# Mutating a minibinder against an archaeal thioredoxin-domain protein

The target is a thioredoxin domain-containing protein from Archaea, and the sequence used here may be just one domain of it.

Target sequence: MPEAYGGSIALHDLLRDRIVVLAFYPSPFGMMCGVELKHLKDMYDEFRSAGAEVVGLATNSVPVMSAWRERLDLPFPQLSDLDGAVSSAYGLLLGKEGYLGGRCNRAVVIVDRDGIIRYRWIASDVIQAEEPDYDEVLEACRNISAALTSSPSPADSTR

The binder is a helical miniprotein of 63 residues.

Starting sequence: DEDDEEFFIDMFKEQKERGKEALENGDYDKAKEIKKELKEFIKAKGKKLSKELLIKLYKILIL

The two are predicted to dock like this:
Amino acid sequence: MPEAYGGSIALHDLLRDRIVVLAFYPSPFGMMCGVELKHLKDMYDEFRSAGAEVVGLATNSVPVMSAWRERLDLPFPQLSDLDGAVSSAYGLLLGKEGYLGGRCNRAVVIVDRDGIIRYRWIASDVIQAEEPDYDEVLEACRNISAALTSSPSPADSTR
Amino acid sequence: DEDDEEFFIDMFKEQKERGKEALENGDYDKAKEIKKELKEFIKAKGKKLSKELLIKLYKILIL
Repeated sequence: MPEAYGGSIALHDLLRDRIVVLAFYPSPFGMMCGVELKHLKDMYDEFRSAGAEVVGLATNSVPVMSAWRERLDLPFPQLSDLDGAVSSAYGLLLGKEGYLGGRCNRAVVIVDRDGIIRYRWIASDVIQAEEPDYDEVLEACRNISAALTSSPSPADSTR
Repeated sequence: DEDDEEFFIDMFKEQKERGKEALENGDYDKAKEIKKELKEFIKAKGKKLSKELLIKLYKILIL
């Protein structure tokens, strides 16, 4: 699986440790990308209580993603997928034409600790002011976490 | 709420500045799409916003 970075933070390390709400978006500093991330910020404590981390991802450089995180004062990482490899692996990399060429679509994906996609919302038109149902995203995190606490892992030798 | 309103106002002002910079750099497609996104935001979210906020946002949009 391809890698993305936010300073010293690597995507694979985050995915190994916890459920991740992975927010893909095309335009750091853009209006709707900011609205979405502000909403996720406002709900961050609820996501953390549900056992999830929140991670933003775009096809911009590390310095751009770092400046964007700072601009919004986000408590969660903003990762650089500069070569588009992660976005492509999720089927979210836009074509080369147009003002958003080489960018990723707006999407929210929940990945569990085994790397399995458990939830996916993808904007039908990247320019329109579409948003996922954030309560639905949170509930998906809660359901995954509840399943983990009631069904011990087969890899747990102390079971 | 008041925190959300300040965020929207600040973002609109920043988009206006990004649009001005795009025009100065000759990137007319970028400037046009920035303005289009602001119009789409108002269209999609305007019913949930106070009249006072909408007036402020429209003033930023048209200037």

The target's site combines helical residues, including M31, M32, V35, K38 and R71, with loop residues, including F29, Y99, I127 and E131. All structures and binding effects here are computed, not measured. Each mutant is built from the best design so far, called the template, and compared with it. Mutations always refer to the binder.

## D3S and F12L

Problem: What's the binding verdict on D3S with F12L?

Solution: Unfavorable, with much weaker predicted binding. In the template's first helix, D3 forms a salt bridge with target K38 and F12 rests against target M31. The mutant cannot be placed reliably. Losing the charge or the ring could be responsible.

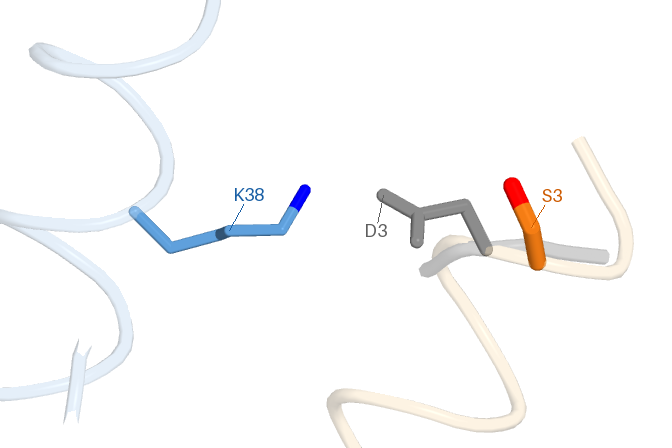
D3S near target K38, overlaid on the template's pose, with the old side chain gray, the new one orange and target residues blue. Here and below, any dashes link polar atoms that lie close in one sampled model; only those that persist from model to model count as bonds in the text.

## F12N and Q15H

Problem: Which binds more strongly, the template or its F12N/Q15H mutant?

Solution: The template, by a wide predicted margin. Asparagine puts a polar group where F12 meets nonpolar target M31. Histidine replaces Q15, which hydrogen-bonds to the backbone of target F29 and lies against target G30 and M31. No dependable pose emerges, and either mutation could be the cause.

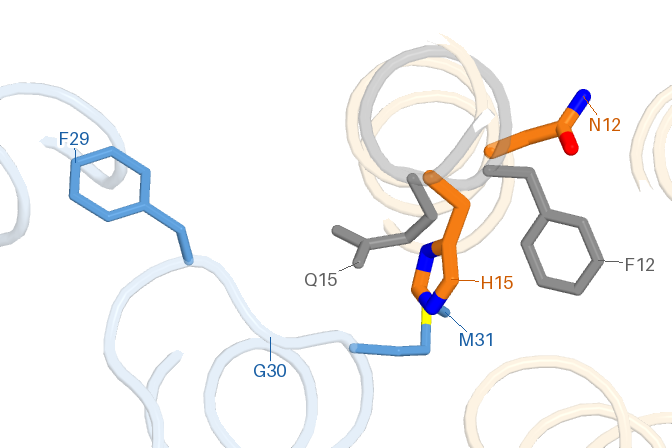
Q15H and F12N overlaid on the template's pose, with target F29, G30 and M31.

## D10R, E14M, E33A and E40R

Problem: If the template acquires D10R, E14M, E33A and E40R, which way does binding move?

Solution: Sharply downward, the prediction says. E14 can no longer form its salt bridge with target R71, and R10 may repel that same arginine. In the second helix, alanine shortens the side chain touching target Y99, while E40 only grazes target I127 and A129 to begin with. The mutant's placement is uncertain, and the effects cannot be separated.

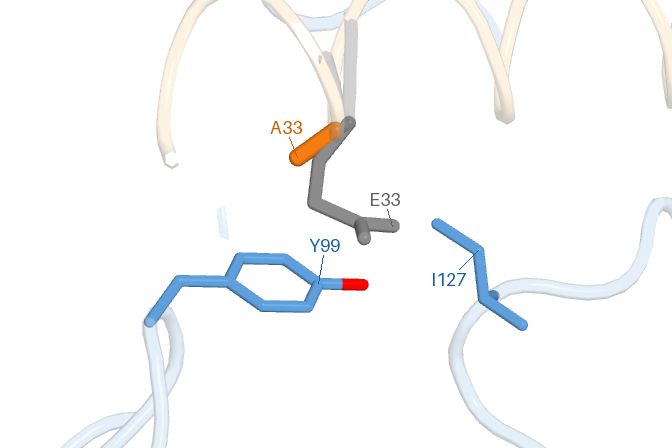
E33A overlaid on the template's pose, with target Y99 and I127.

## F8Y, D29E, E40N and K45Y

Problem: What's the verdict on F8Y, D29E, E40N and K45Y together?

Solution: Favorable, with stronger predicted binding. Y8 settles against target V35, which F8 only brushes, and E29 reaches target Y99. N40 gains a hydrogen bond to the backbone of target I127. Y45 trades lysine's salt bridge with target E131 for a hydrogen bond, while lying against target M32 and A129. Tyrosine plausibly suits this mixed polar and nonpolar patch, though the credit belongs to the set. This mutant becomes the template.

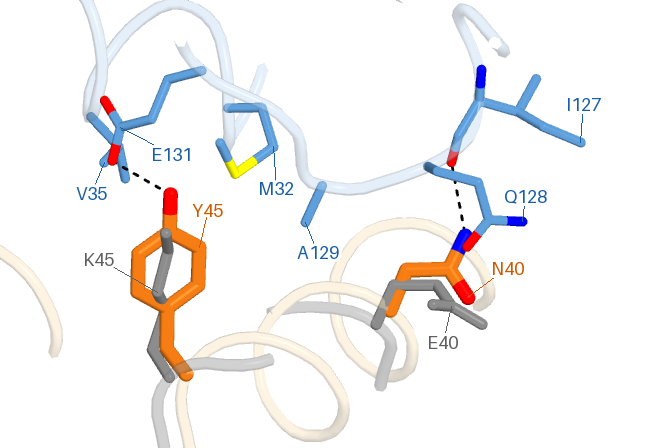
K45Y and E40N with target M32, V35, I127, Q128, A129 and E131.

## I60L

Problem: Which binds more strongly, the I60L mutant or the template?

Solution: Neither; the predictions look equivalent. Position 60, in the third helix, has no lasting contact with the target as either residue. The template stays.

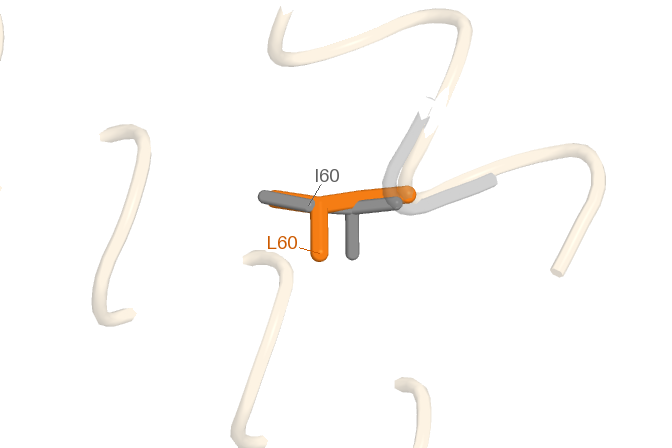
I60L, with no target residue near enough to draw.

## M11W and Y45F

Problem: If the template gains M11W and Y45F, where does binding go?

Solution: Far downward, by prediction. Tryptophan may crowd the spot where M11 meets target M31, and phenylalanine lacks the hydroxyl that Y45 offers target E131. With no trustworthy pose, both explanations remain open.

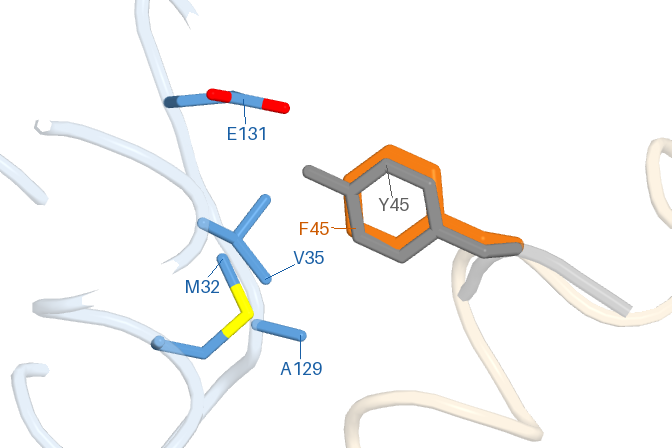
Y45F overlaid on the template's pose, with target M32, V35, A129 and E131.

## Q15N, E29R, E37Y and Y45M

Problem: What's the verdict on Q15N, E29R, E37Y and Y45M?

Solution: Unfavorable, with a large predicted loss. Asparagine shortens Q15's reach toward the backbone of target F29, and R29 reverses a charge beside target Y99. Y37 adds bulk by target M31, while M45 gives up the hydrogen-bonding group for target E131. The pose is unresolved, and no single mutation can be blamed.

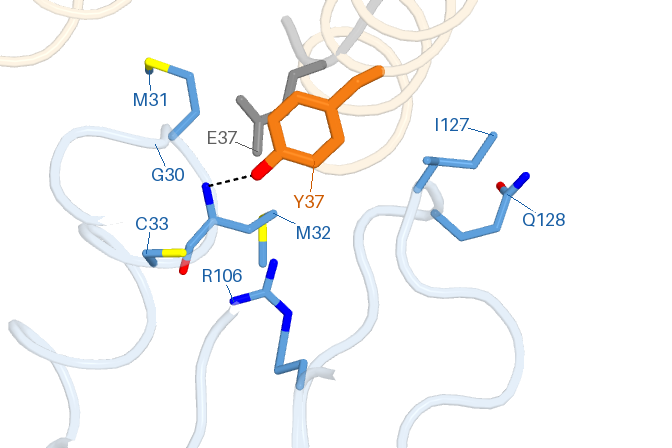
E37Y with target G30, M31, M32, C33, R106, I127 and Q128.

## E14L and E24K

Problem: Rank the E14L/E24K mutant against the template: which binds more strongly?

Solution: The mutant appears stronger in the prediction. L14 gives up the salt bridge with target R71 but still lies along that residue and now touches target F29. Covering this ring and the arginine's hydrocarbon stem may outweigh the charge pair, although E14M appears earlier in a much poorer combination. Position 24 stays off the interface, yet its contribution cannot be excluded. Binder F7 and Y8 lose touch with target L72 and V35, respectively. Both mutations enter the template.

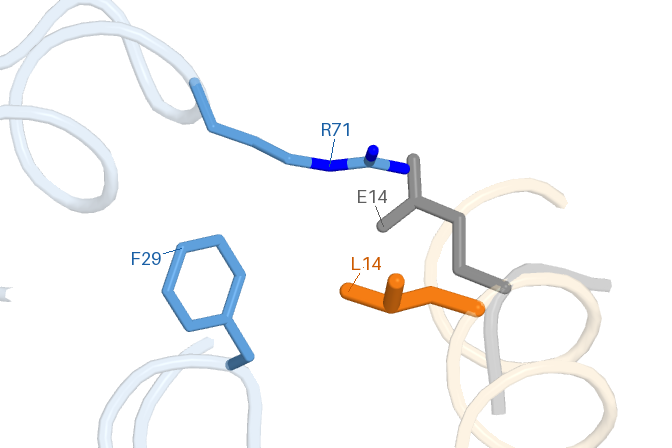
E14L with target F29 and R71.

## F7S and Q15Y

Problem: Suppose the template takes on F7S and Q15Y: which way does binding move?

Solution: Steeply downward, as modelled. Serine removes the ring that covers target G34, V35 and K38. Tyrosine brings a bulky ring to Q15's place against target F29, G30 and M31. Either could explain why the mutant finds no convincing position.

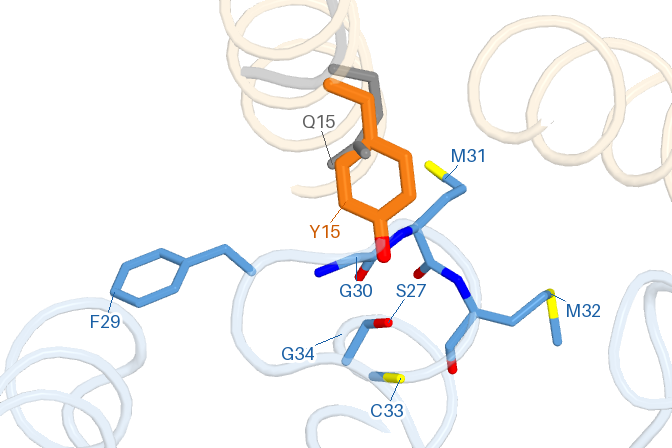
Q15Y overlaid on the template's pose, with target S27, F29, G30, M31, M32, C33 and G34.

## Q15R

Problem: What's the binding verdict on Q15R?

Solution: Unfavorable, with much weaker predicted binding. R15 keeps the hydrogen bond to the backbone of target F29 and the contacts with target G30 and M31. It also leans on F29 and hydrogen-bonds to target Y99. Binder E29 loses Y99, but F7, Y8 and E37 gain contacts, so the contacts do not explain the drop. This lone mutation suggests that glutamine's size and neutral amide matter, consistent with the other replacements at 15.

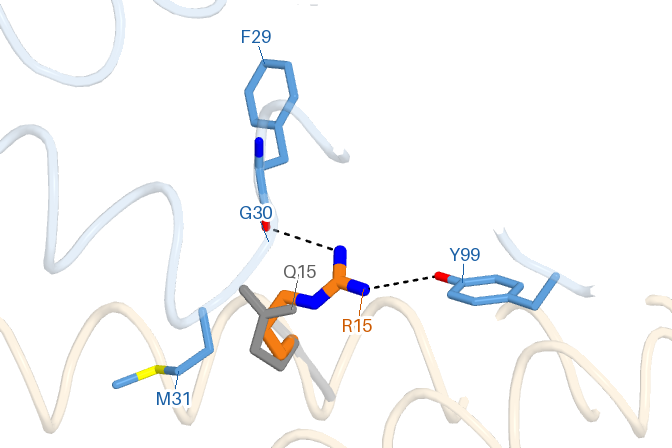
Q15R with target F29, G30, M31 and Y99.

## E33F

Problem: Which binds more strongly, the template or its E33F mutant?

Solution: The mutant is predicted to be stronger. Glutamate touches only target Y99, whereas phenylalanine also reaches target L100 and I127. Binder E37 gains a hydrogen bond to the backbone of target M31. The gain belongs to this one mutation, probably because a large ring suits the hydrophobic patch better than a carboxylate. F33 joins the template.

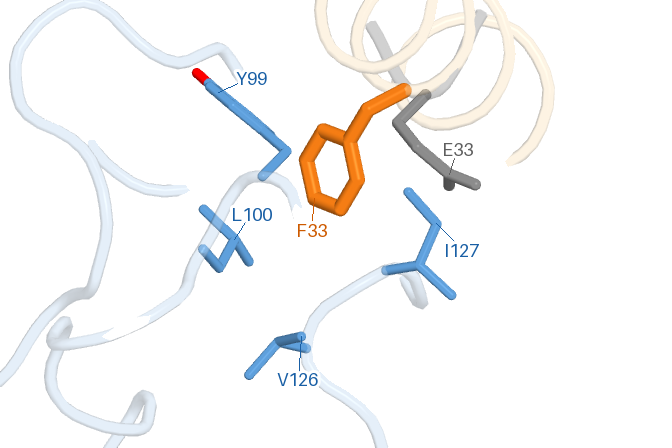
E33F with target Y99, L100, V126 and I127.

## R18I and F33V

Problem: If the template acquires R18I and F33V, where does binding go?

Solution: Downward, most likely, according to the model. R18 lies against target F29 and hydrogen-bonds to target Y99, while I18 merely skims F29. V33 keeps target Y99 but falls short of L100 and I127. Binder E37 also loses its backbone hydrogen bonds to target M31 and M32, despite some new contacts elsewhere. Both positions may need longer side chains.

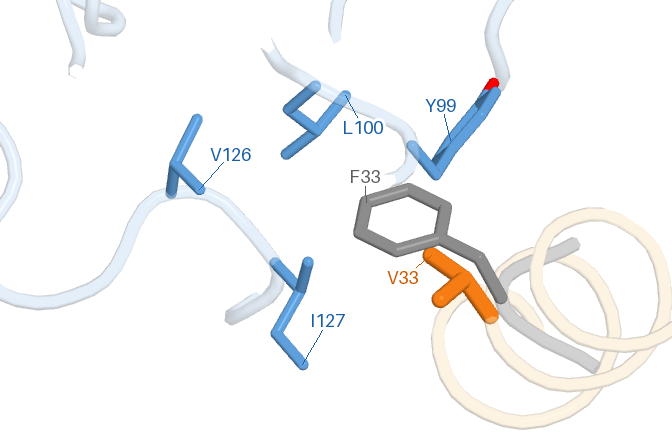
F33V with target Y99, L100, V126 and I127.

## D10E

Problem: What's the verdict on D10E?

Solution: Indifferent, with no real predicted change. In this template D10 forms a salt bridge with target R71, which the longer glutamate does not maintain. Binder F7 regains target L72. The bridge seems dispensable or offset, and D10 stays.

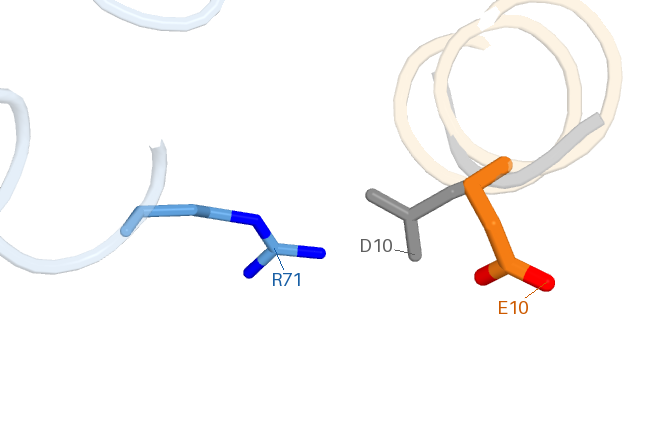
D10E with target R71.

## E2S

Problem: Rank E2S against the template: which binds more strongly?

Solution: Neither; they are computed to be about equal. Near the start of the first helix, neither glutamate nor serine engages the target consistently. The template is unchanged.

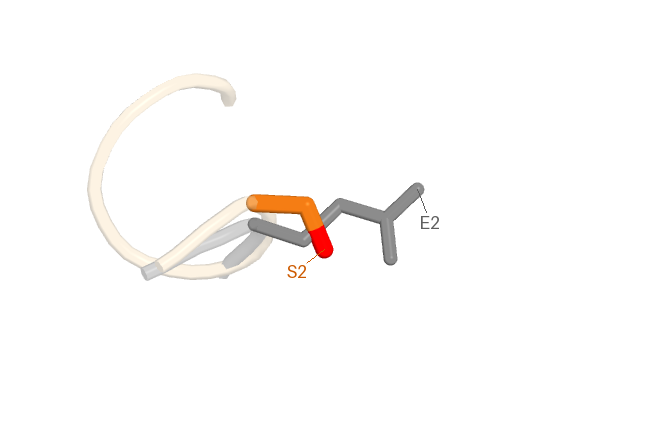
E2S, with no target residue in drawing range.

## L14F, F33Y, K36E and G46A

Problem: With L14F, F33Y, K36E and G46A added, which way does binding move?

Solution: Probably nowhere; the prediction stays flat. F14 still meets target F29 and R71, Y33 still covers target Y99, L100 and I127, and E36 still touches target I127. Position 46 stays clear. Binder Y45 slips off target M32 and A129 while F7, Y8 and N40 gain contacts. Similar coverage may explain the tie, though effects could cancel. The template stays.

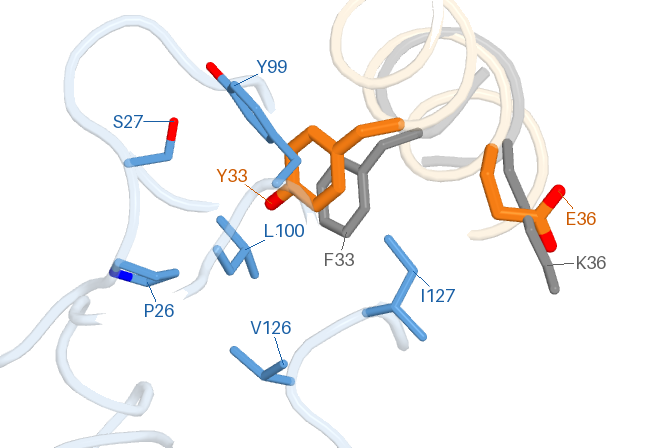
F33Y and K36E with target P26, S27, Y99, L100, V126 and I127.

## S50R

Problem: What's the binding verdict on S50R?

Solution: Indifferent, by prediction. This loop position makes no persistent target contact with either side chain. Binder N40 picks up target Q128 without evident benefit, and S50 is retained.

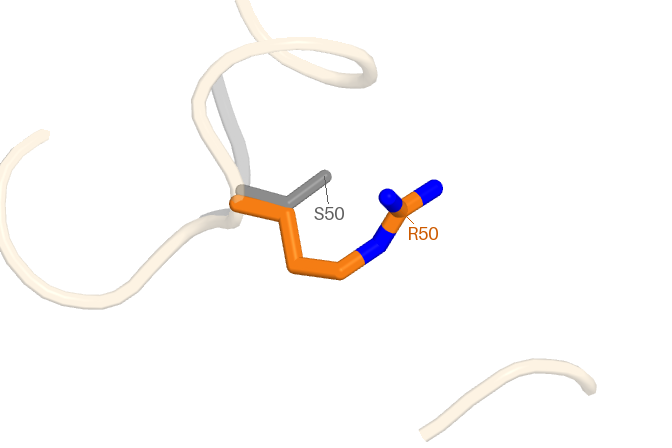
S50R, with no target residue close enough to show.

## K36Y

Problem: Which binds more strongly, the K36Y mutant or the template?

Solution: Neither; the modelled binding is similar. Tyrosine rests against target I127 as lysine does, and binder N40 again reaches target Q128. The ring finds no additional partner, which may be why it adds nothing. K36 stays.

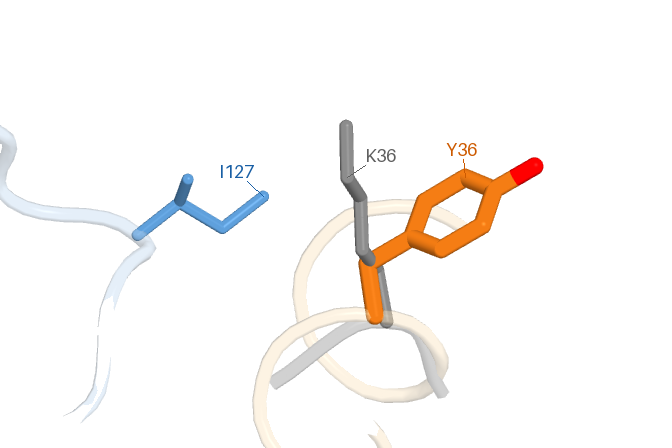
K36Y with target I127.

## K36E and K39Q

Problem: If the template acquires K36E and K39Q, where does binding go?

Solution: It is expected to stay level. E36 keeps the contact with target I127, and position 39 remains off the interface. Lysine, glutamate and tyrosine all seem acceptable at 36, perhaps because I127 needs only some carbon atoms to lean on. The template is kept.

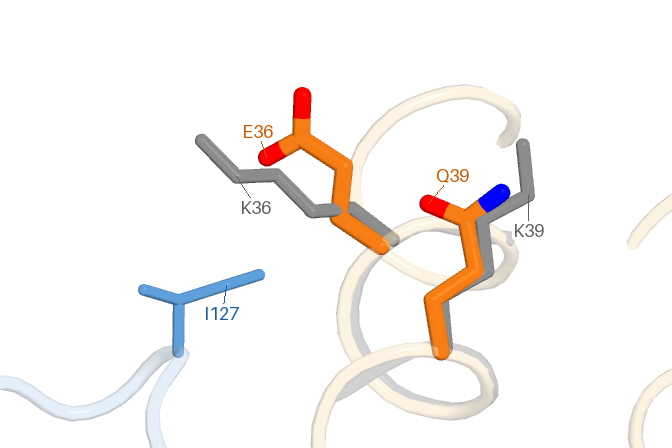
K36E and K39Q with target I127.

## D10G, Q15A, L38E and F41M

Problem: What's the verdict on D10G, Q15A, L38E and F41M?

Solution: Unfavorable, with far weaker predicted binding. G10 loses the salt bridge to target R71, and glycine tends to loosen helices. A15 still touches target M31 but loses the hydrogen bond to the backbone of target F29. E38 puts a charge against nonpolar M31 in place of leucine. M41 keeps target M31 and V35 and adds M32, which binder E37 no longer rests against. The lost hydrogen bond and misplaced charge are plausible causes, but neither is isolated.

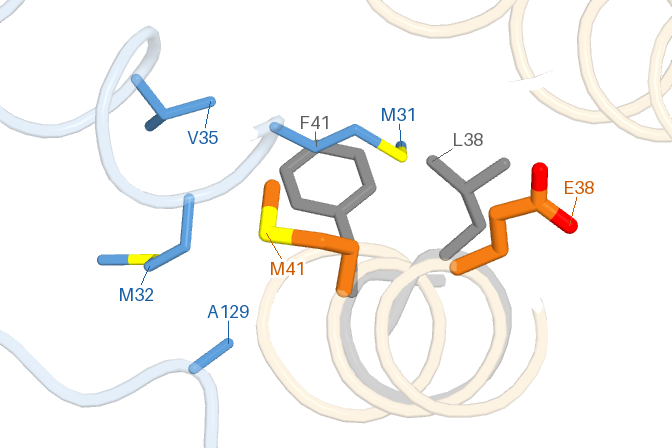
F41M and L38E with target M31, M32, V35 and A129.

## The resulting design

The best design is the template established by E33F, carrying F8Y, E14L, E24K, D29E, E33F, E40N and K45Y. It has a confidently modelled interface and is predicted to bind far better than the start.

Final sequence: DEDDEEFYIDMFKLQKERGKEALKNGDYEKAKFIKKELKNFIKAYGKKLSKELLIKLYKILIL

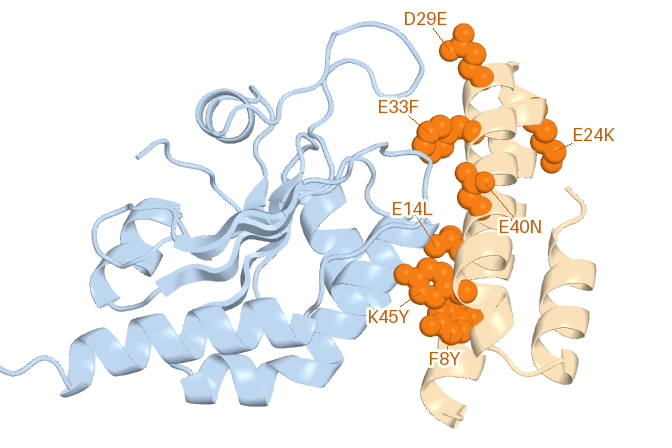
The final complex, with the target pale blue, the binder pale orange and side chains that differ from the start as orange spheres.

## What this target wants

The predictions favor a largely nonpolar surround for target M31, supplied by binder M11, F12, L38 and F41, with F7 covering target G34, V35 and K38. These positions change only in combinations, so their individual importance is inferred.

The clearest preferences are glutamine at binder 15, bonded to the backbone of target F29, and an aromatic ring at 33, spanning target Y99, L100 and I127. Less directly, the predictions favor leucine or phenylalanine at 14 against target F29 and R71, arginine at 18 by target F29 and Y99, and tyrosine at 45 reaching target E131. Binder E37 and N40 supply polar groups for exposed target backbone at M31, M32 and I127.

Binder positions 2, 36, 50 and 60 tolerate the substitutions tried, as does glutamate at 10. The predictions argue against replacing Q15, shrinking the side chains at 7, 18 or 33, removing the hydroxyl at 45, and putting polar groups at 12 or 38, although only the Q15 warning is backed by a single mutation.